# Mutating a minibinder against a DUF6624 domain-containing protein

The target was a DUF6624 domain-containing protein from Caulobacteraceae.

Target sequence: MRGKLVVGAVLCLTIHGLASASQEPVDAASKAIEALRRNAPIIRELAGMGALDQEMRTRFLALRQNASDEDRRALDGVWAREFEPIDQQHVMRLKALLNGRGWFTAEQVGDRASAAAFAIVIHSNDVEFQREALAKMEALSADQRPSGYAILFDRMAVEDGRPQRYGTQRPECLDGKHARPKSIEDPSHLDARRRSAGLQPFDEYLALLDKMYGRCSPPA

Starting binder sequence: MYTKEEKKKLKKILSKYFPNTVIEDEDDIDFYIGQFKMQYGDGDEKDVTRESVIKVLLDMADEL

Folding the sequences together gives this model.
Amino acid sequence: MRGKLVVGAVLCLTIHGLASASQEPVDAASKAIEALRRNAPIIRELAGMGALDQEMRTRFLALRQNASDEDRRALDGVWAREFEPIDQQHVMRLKALLNGRGWFTAEQVGDRASAAAFAIVIHSNDVEFQREALAKMEALSADQRPSGYAILFDRMAVEDGRPQRYGTQRPECLDGKHARPKSIEDPSHLDARRRSAGLQPFDEYLALLDKMYGRCSPPA
Amino acid sequence: MYTKEEKKKLKKILSKYFPNTVIEDEDDIDFYIGQFKMQYGDGDEKDVTRESVIKVLLDMADEL
């Protein structure tokens, strides 16, 4: 799931002793370092946007959690006026950075900057941008995709009225507990797909939702 | 700021959910709490506070 750079020692001893085996890790490390240097301004910008994105949300939710219903409505108005424009600025900037290129992988820009880009996409409420970003992520091998890929995939499936692949969206509520969404691709193999995407088993996910949200209620 | 005990528990549980990572200091912990919220919450971070996610993570660490 994470694209950590691994720099191997040139003194790699193999049973076969072939020079090409010891040269391949060094060449890969050199390419990764060159990519990081080339991308340093982008890395700094993505990291800055990501840090603000996270800090805005952390502070807002802390205030909102303890507020009355009336004060929560007022806080939501503040969010719309003061924080949504920041999200929109981040979206506009990320679109420009992605223009004419593929997704920012962790190998290219590091885990933090790649995750920041993903956060901007998922928080954007811009369905067309989310579709474009998903297409860029799908062009990558599975091990280079951002860790939240399954969430974005299922959001687009729900948006389009299609079954979910990973069961990450819209859980049902049965007897106060979170339950499986009604529309899932091939439900008997759900956990195999979740495992391949680095997700925990589905029943663990449901238990986690009950812990985080407490008892659920059916939609009004 | 986490206590020493909280850091130990958070590193343990976050390493379970992000096994190929280096989680050493508070900046690492804070980063992976954010990743956990994004991946394992309801997908809408507005409804799940960072504080409540931390409480859940600490509880899950105690169950290990």

Every structure and outcome here was computed, and none was measured.

## Gly43Val and Ser52Lys

The first candidate put valine in place of the binder's Gly43 and lysine in place of Ser52, and came out far ahead of the starting design in the prediction. Gly43, in a loop, had only grazed target Arg155. Valine rested against target Pro171 and Leu209 and made a backbone hydrogen bond to target Tyr213, which also gained contacts with binder Gly41 and Asp44. In helix 3, Ser52 had lacked a steady partner, whereas lysine lay against target Met212. Both mutations probably covered more nonpolar surface, and both were carried forward.

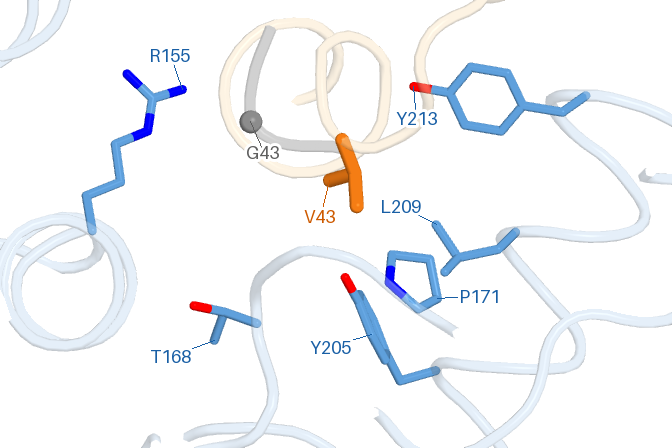
Valine in place of Gly43 near target Pro171, Leu209 and Tyr213, with the old side chain gray, the new one orange and target residues blue. Each close-up shows one of several predicted models, with close polar atoms joined by dashes; a bond that most other predictions lack is treated as absent in the text.

## Val48Trp and Glu51His

Tryptophan in place of Val48, with histidine in place of Glu51, was predicted to impair binding severely relative to the best design so far. Val48 had nestled against target Met212 and Tyr213, while Glu51 only brushed target Gln65. The candidate could not be placed reliably on the target, so crowding by the large tryptophan ring remained a guess.

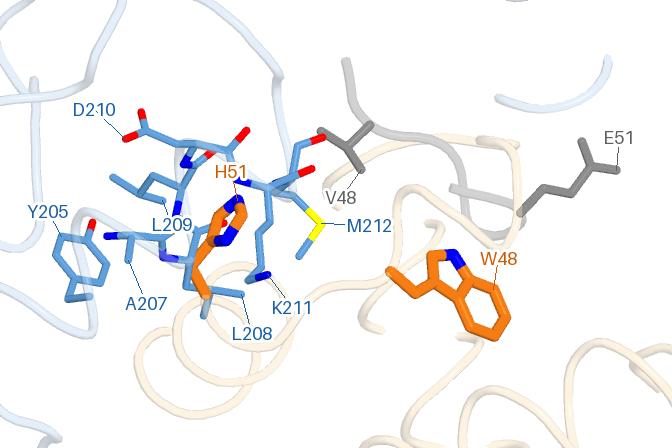
Tryptophan in place of Val48 and histidine in place of Glu51, overlaid on the earlier pose with target Leu208, Leu209 and Met212.

## Thr21Glu, Gly34Tyr and Lys46Met

Glutamate in place of Thr21, tyrosine in place of Gly34 and methionine in place of Lys46 were together expected to reduce affinity. Threonine had touched target Asp111, and glutamate brought a like charge beside it. Methionine still touched target Tyr213 but lost the lysine's hydrogen bonds to the target backbone. These costs may have outweighed the tyrosine's new hydrogen bond to target Asp53 and its contact with target Gln54.

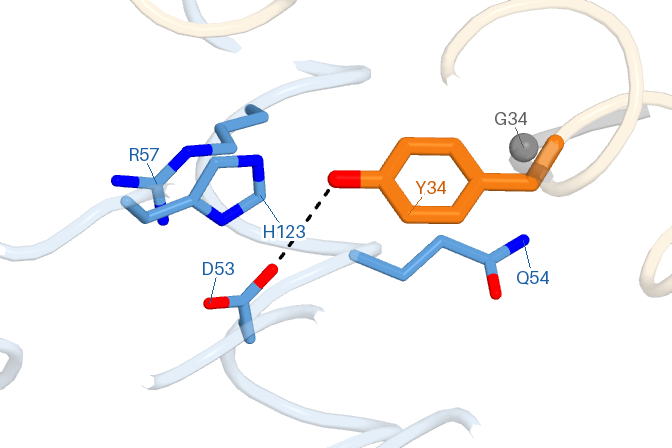
Tyrosine in place of Gly34, with target Asp53, Gln54 and Arg57.

## Phe36Tyr and Gln39Arg

With tyrosine in place of Phe36 and arginine in place of Gln39, both in helix 2, the candidate fell far behind in the prediction. Phe36 had touched target Leu208 and Met212, but tyrosine kept only Leu208. Arginine gave up the glutamine's hydrogen bond to target Ser147 and contact with target Ile151, bonding instead to the backbone of target Gly198. The binder shifted and lost several other nonpolar contacts, suggesting that the larger, more polar pair fitted poorly.

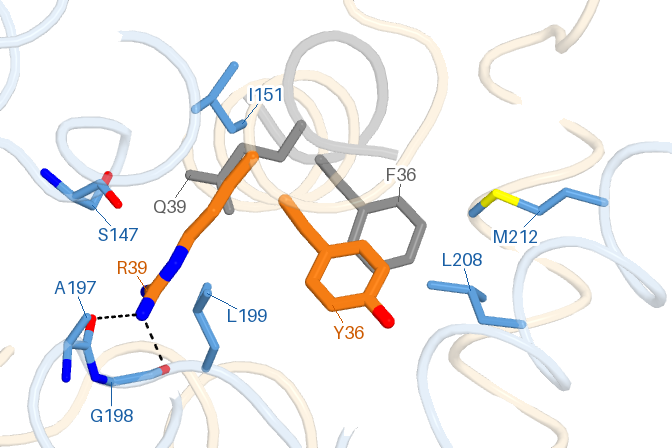
Arginine in place of Gln39 and tyrosine in place of Phe36, with target Ser147, Ile151, Gly198, Leu208 and Met212.

## Asp44Glu and Val48His

Glutamate in place of Asp44 and histidine in place of Val48 were expected to hurt considerably. Asp44 had hydrogen-bonded to target His178 and Tyr213, whereas the longer glutamate found no lasting partner, which may have loosened the loop. Histidine retained both of the valine's neighbours, target Met212 and Tyr213, though its polar ring may have suited them less.

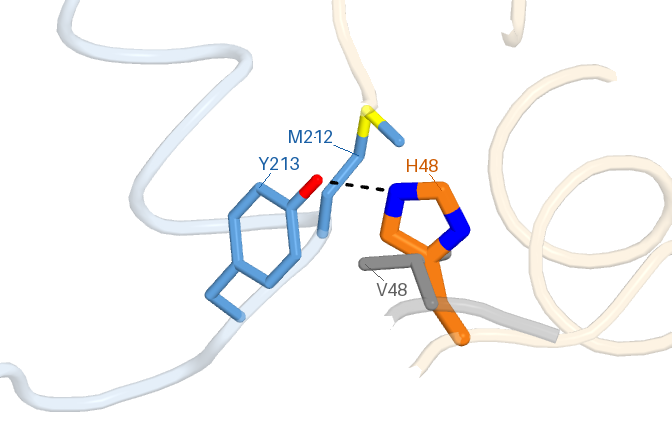
Histidine in place of Val48, beside target Met212 and Tyr213.

## Asp30Trp and Val48Ser

A large drop in affinity was predicted for tryptophan in place of Asp30 with serine in place of Val48. The backbone hydrogen bond from position 30 to target Gln54 disappeared, and tryptophan merely skimmed the surface. Serine kept target Tyr213 but lost Met212, and binder Tyr40, Gly41 and Val43 each lost a contact. A compact nonpolar residue seemed to suit position 48, although no replacement was tested alone.

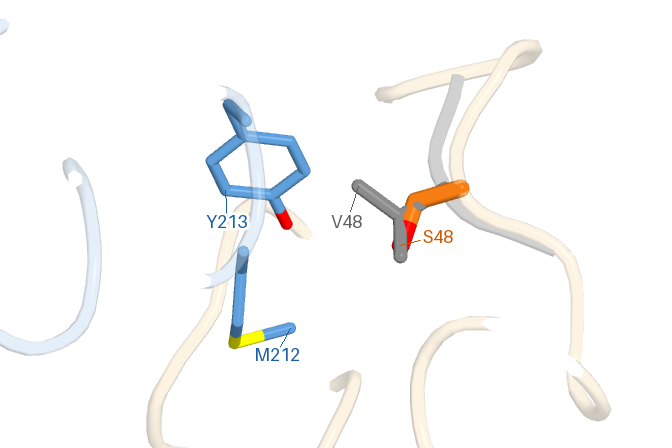
Serine in place of Val48, beside target Met212 and Tyr213.

## Tyr17Phe, Asp27His and Phe36Tyr

This candidate had phenylalanine in place of Tyr17, histidine in place of Asp27 and tyrosine in place of Phe36, and came out far behind in the prediction. Both original aromatic residues had leaned on target Leu208, and Asp27 had formed a salt bridge with target Arg112. No trustworthy arrangement emerged for the new complex, leaving the cause unresolved.

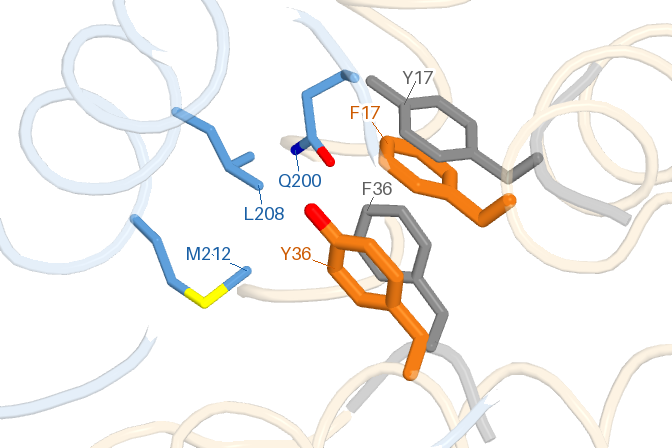
Tyrosine in place of Phe36 and phenylalanine in place of Tyr17, with target Gln200, Leu208 and Met212.

## Gln39Leu and Asp44Phe

Leucine in place of Gln39 and phenylalanine in place of Asp44 were predicted to improve binding. Leucine gave up the hydrogen bond to target Ser147 but fitted against that residue and Ile151. Phenylalanine traded the aspartate's hydrogen bonds for contact with target Pro171, while still touching Tyr213. Aromatic rings stack well on proline, and nonpolar contact apparently repaid the lost polar bonds. Both mutations joined the best design so far.

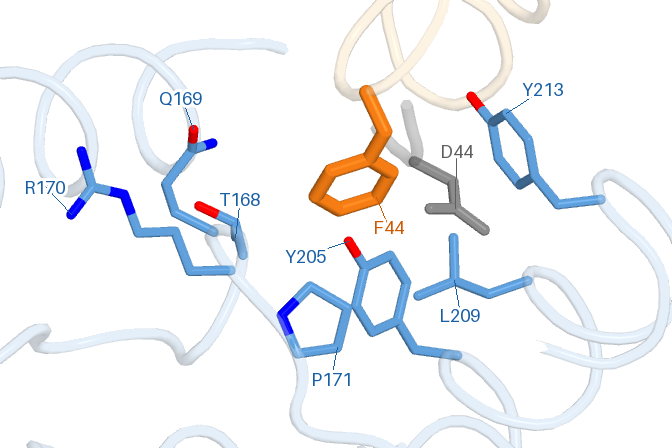
Phenylalanine in place of Asp44, with target Pro171, Leu209 and Tyr213.

## Asp28Leu, Phe36Asp and Lys37Arg

Leucine in place of Asp28, aspartate in place of Phe36 and arginine in place of Lys37 were expected to reduce affinity sharply. Asp28 had paired with target Arg112, Phe36 had covered target Leu208 and Met212, and Lys37 had hardly reached target Leu61. The candidate's position on the target was too uncertain to interpret, but putting a charge against a hydrophobic patch was a plausible cost.

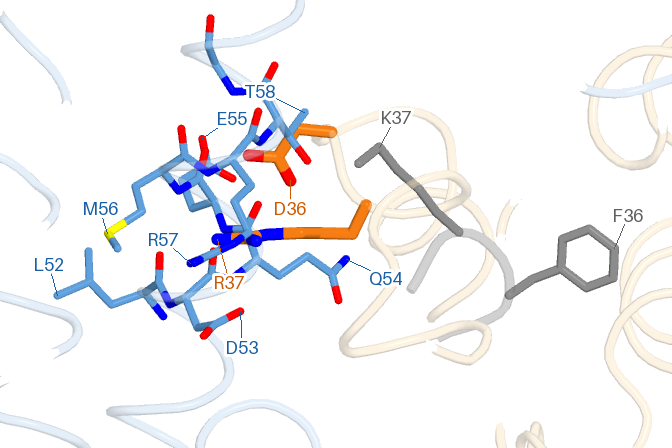
Aspartate in place of Phe36 and arginine in place of Lys37, overlaid on the earlier pose with target Gln54, Arg57 and Thr58.

## Asp47Ser and Arg50Tyr

Serine in place of Asp47 and tyrosine in place of Arg50 left predicted binding about the same. Serine lost the aspartate's salt bridge to target Arg64, while tyrosine settled against target Thr58 and Leu61, where arginine had made little contact. Gain and loss may have cancelled, and neither mutation was kept.

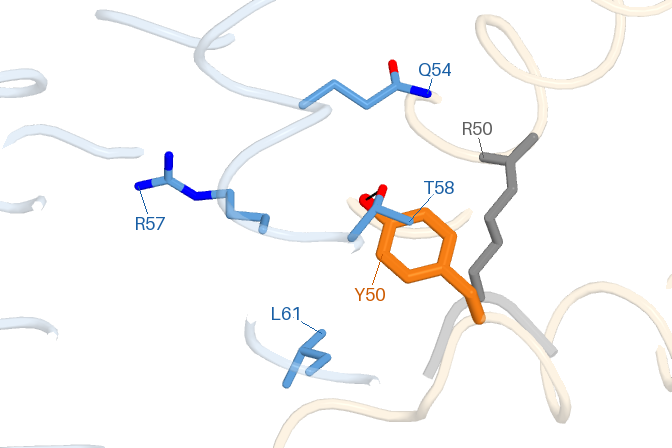
Tyrosine in place of Arg50, with target Thr58 and Leu61.

## Phe31Gln and Gly34Gln

Glutamine in place of both Phe31 and Gly34 came out level in the prediction. Phe31 had lain against target Arg112 and Ala115. Its replacement lost Ala115 but hydrogen-bonded to target Asp111 and Arg112, while Gln34 made fuller contact with target Gln54. This charged patch seemed to accept polar and nonpolar partners alike. The best design so far stood.

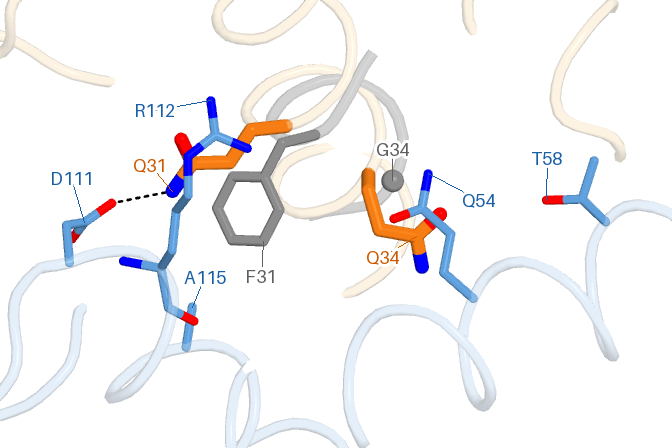
Glutamine in place of Phe31 and Gly34, with target Gln54, Asp111, Arg112 and Ala115.

## Tyr17Leu and Tyr40Met

Leucine in place of Tyr17, with methionine in place of Tyr40, was predicted to impair binding greatly. Position 17 lost only faint contacts. Tyr40, however, had hydrogen-bonded to target Gln200 and Tyr213 and lain against target Gln200, Tyr205 and Leu208. Methionine touched only target Leu208 and Met212, so losing this tyrosine's ring and hydroxyl was the likelier cause.

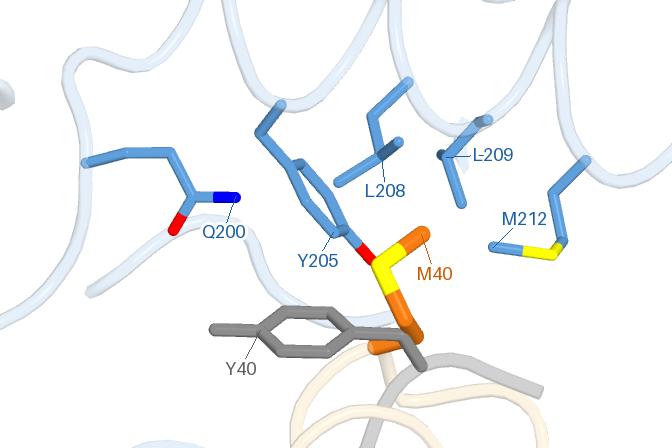
Methionine in place of Tyr40, with target Gln200, Tyr205, Leu208 and Met212.

## Met38Leu, Lys46Glu and Asp47Pro

Leucine in place of Met38, glutamate in place of Lys46 and proline in place of Asp47 were expected to enhance affinity. Leucine kept the methionine's partners, target Phe118, Ala119, Ile122 and His123. Lys46 had by then only grazed target Leu61. Glutamate took over the salt bridge to target Arg64 from Asp47, while proline rested on Leu61 and may have stiffened the loop. The loop thus gained a nonpolar contact and kept its charge pair, a possible source of the gain. All three mutations were carried forward.

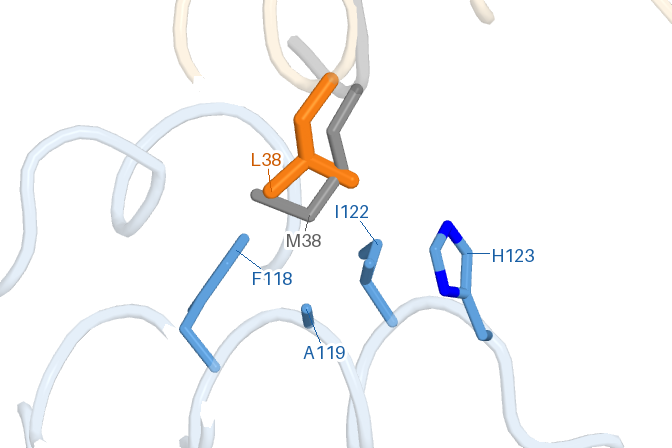
Leucine in place of Met38, with target Phe118, Ala119, Ile122 and His123.

## Phe31Met and Tyr32Phe

Little change in affinity was predicted for methionine in place of Phe31 with phenylalanine in place of Tyr32. Methionine stayed on target Arg112 and exchanged Ala115 for Asp111. Phenylalanine still touched target Asp111 but lacked the tyrosine's hydrogen bond to it, suggesting that this bond was dispensable. Neither was adopted.

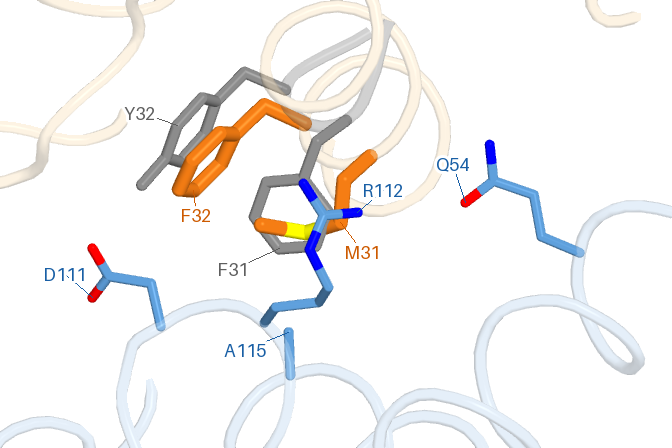
Methionine in place of Phe31 and phenylalanine in place of Tyr32, with target Asp111, Arg112 and Ala115.

## Leu38Phe and Gly41Ala

Phenylalanine in place of Leu38 and alanine in place of Gly41 put the candidate far behind in the prediction. Phenylalanine kept the leucine's partners, and alanine added a contact with target Met212. Yet binder Tyr40 lost its hydrogen bond to target Gln200, and both Tyr40 and Asp42 lost backbone bonds to target Tyr213. Extra bulk at either position may have displaced the start of the loop.

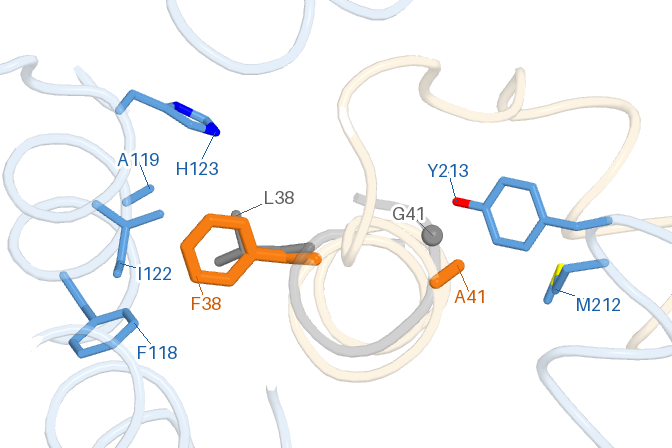
Phenylalanine in place of Leu38 and alanine in place of Gly41, with target Phe118, Ile122, Met212 and Tyr213.

## Asp28Glu and Phe31Pro

Glutamate in place of Asp28, together with proline in place of Phe31, was expected to hurt. Despite its matching charge, glutamate lost the salt bridge to target Arg112. Proline kept contact with Arg112 and gained a backbone bond to target Gln54, but lost target Ala115. It may also have strained helix 2, since proline cannot donate a helical hydrogen bond.

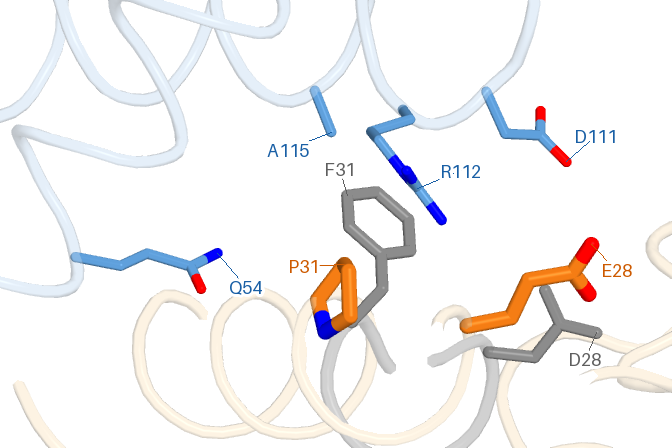
Proline in place of Phe31 and glutamate in place of Asp28, with target Gln54, Arg112 and Ala115.

## Asp28Gln, Val43Thr and Phe44Met

Glutamine in place of Asp28, threonine in place of Val43 and methionine in place of Phe44 finished about even in the prediction. Glutamine lost the salt bridge to target Arg112, but binder Asp27 formed one instead. Threonine kept the backbone bond to target Tyr213 while shedding the valine's nonpolar contacts. Methionine lost target His178, retained Pro171 and Tyr213, and added a backbone bond to Tyr213. These substitutes may have offset the losses, and the mutations were not kept.

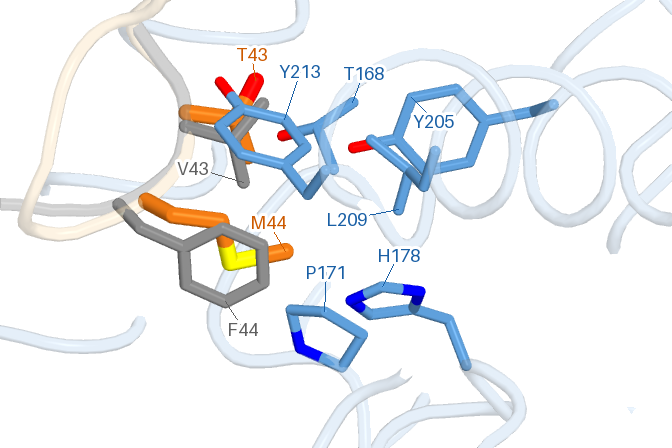
Threonine in place of Val43 and methionine in place of Phe44, with target Pro171, His178, Leu209 and Tyr213.

## The final design

The best design overall carried Leu38, Leu39, Val43, Phe44, Glu46, Pro47 and Lys52. It came out far ahead of the start in the prediction, with a confidently modelled interface.

Final binder sequence: MYTKEEKKKLKKILSKYFPNTVIEDEDDIDFYIGQFKLLYGDVFEEPVTREKVIKVLLDMADEL

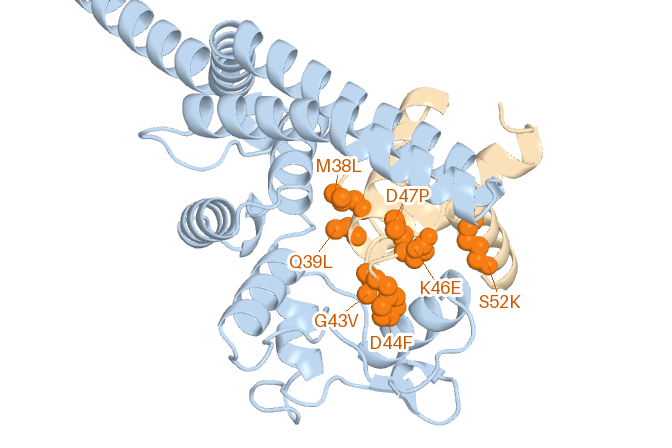
The whole final complex, with the target pale blue, the binder pale orange and side chains that differed from the start as orange spheres.

## What the target wanted from a binder

The predictions favored close coverage of the target's Leu208, Leu209, Met212 and Tyr213. Binder Phe36 and Tyr40 supplied aromatic rings, Val43 and Val48 compact nonpolar groups, and Lys52, Val56 and Met60 further contact. Binder residues 40 to 43, including a glycine at 41, held target Tyr213 through backbone hydrogen bonds.

Nearby, the predictions favored leucine at binder positions 38 and 39, facing target Ile122 and Ile151 respectively, phenylalanine or methionine at 44 against target Pro171, and proline at 47 against target Leu61. Acidic binder residues met the target's positive charges: Asp28 or Asp27 at Arg112, Glu46 at Arg64, and Glu63 at Lys211. Binder position 31 tolerated glutamine or methionine.

Since mutations always came in groups, the warnings were inferences. The predictions argued against replacing binder Phe36, Tyr40 or Val48, adding bulk at 38 or 41, placing arginine at 39 or proline at 31, and setting a negative charge beside target Asp111.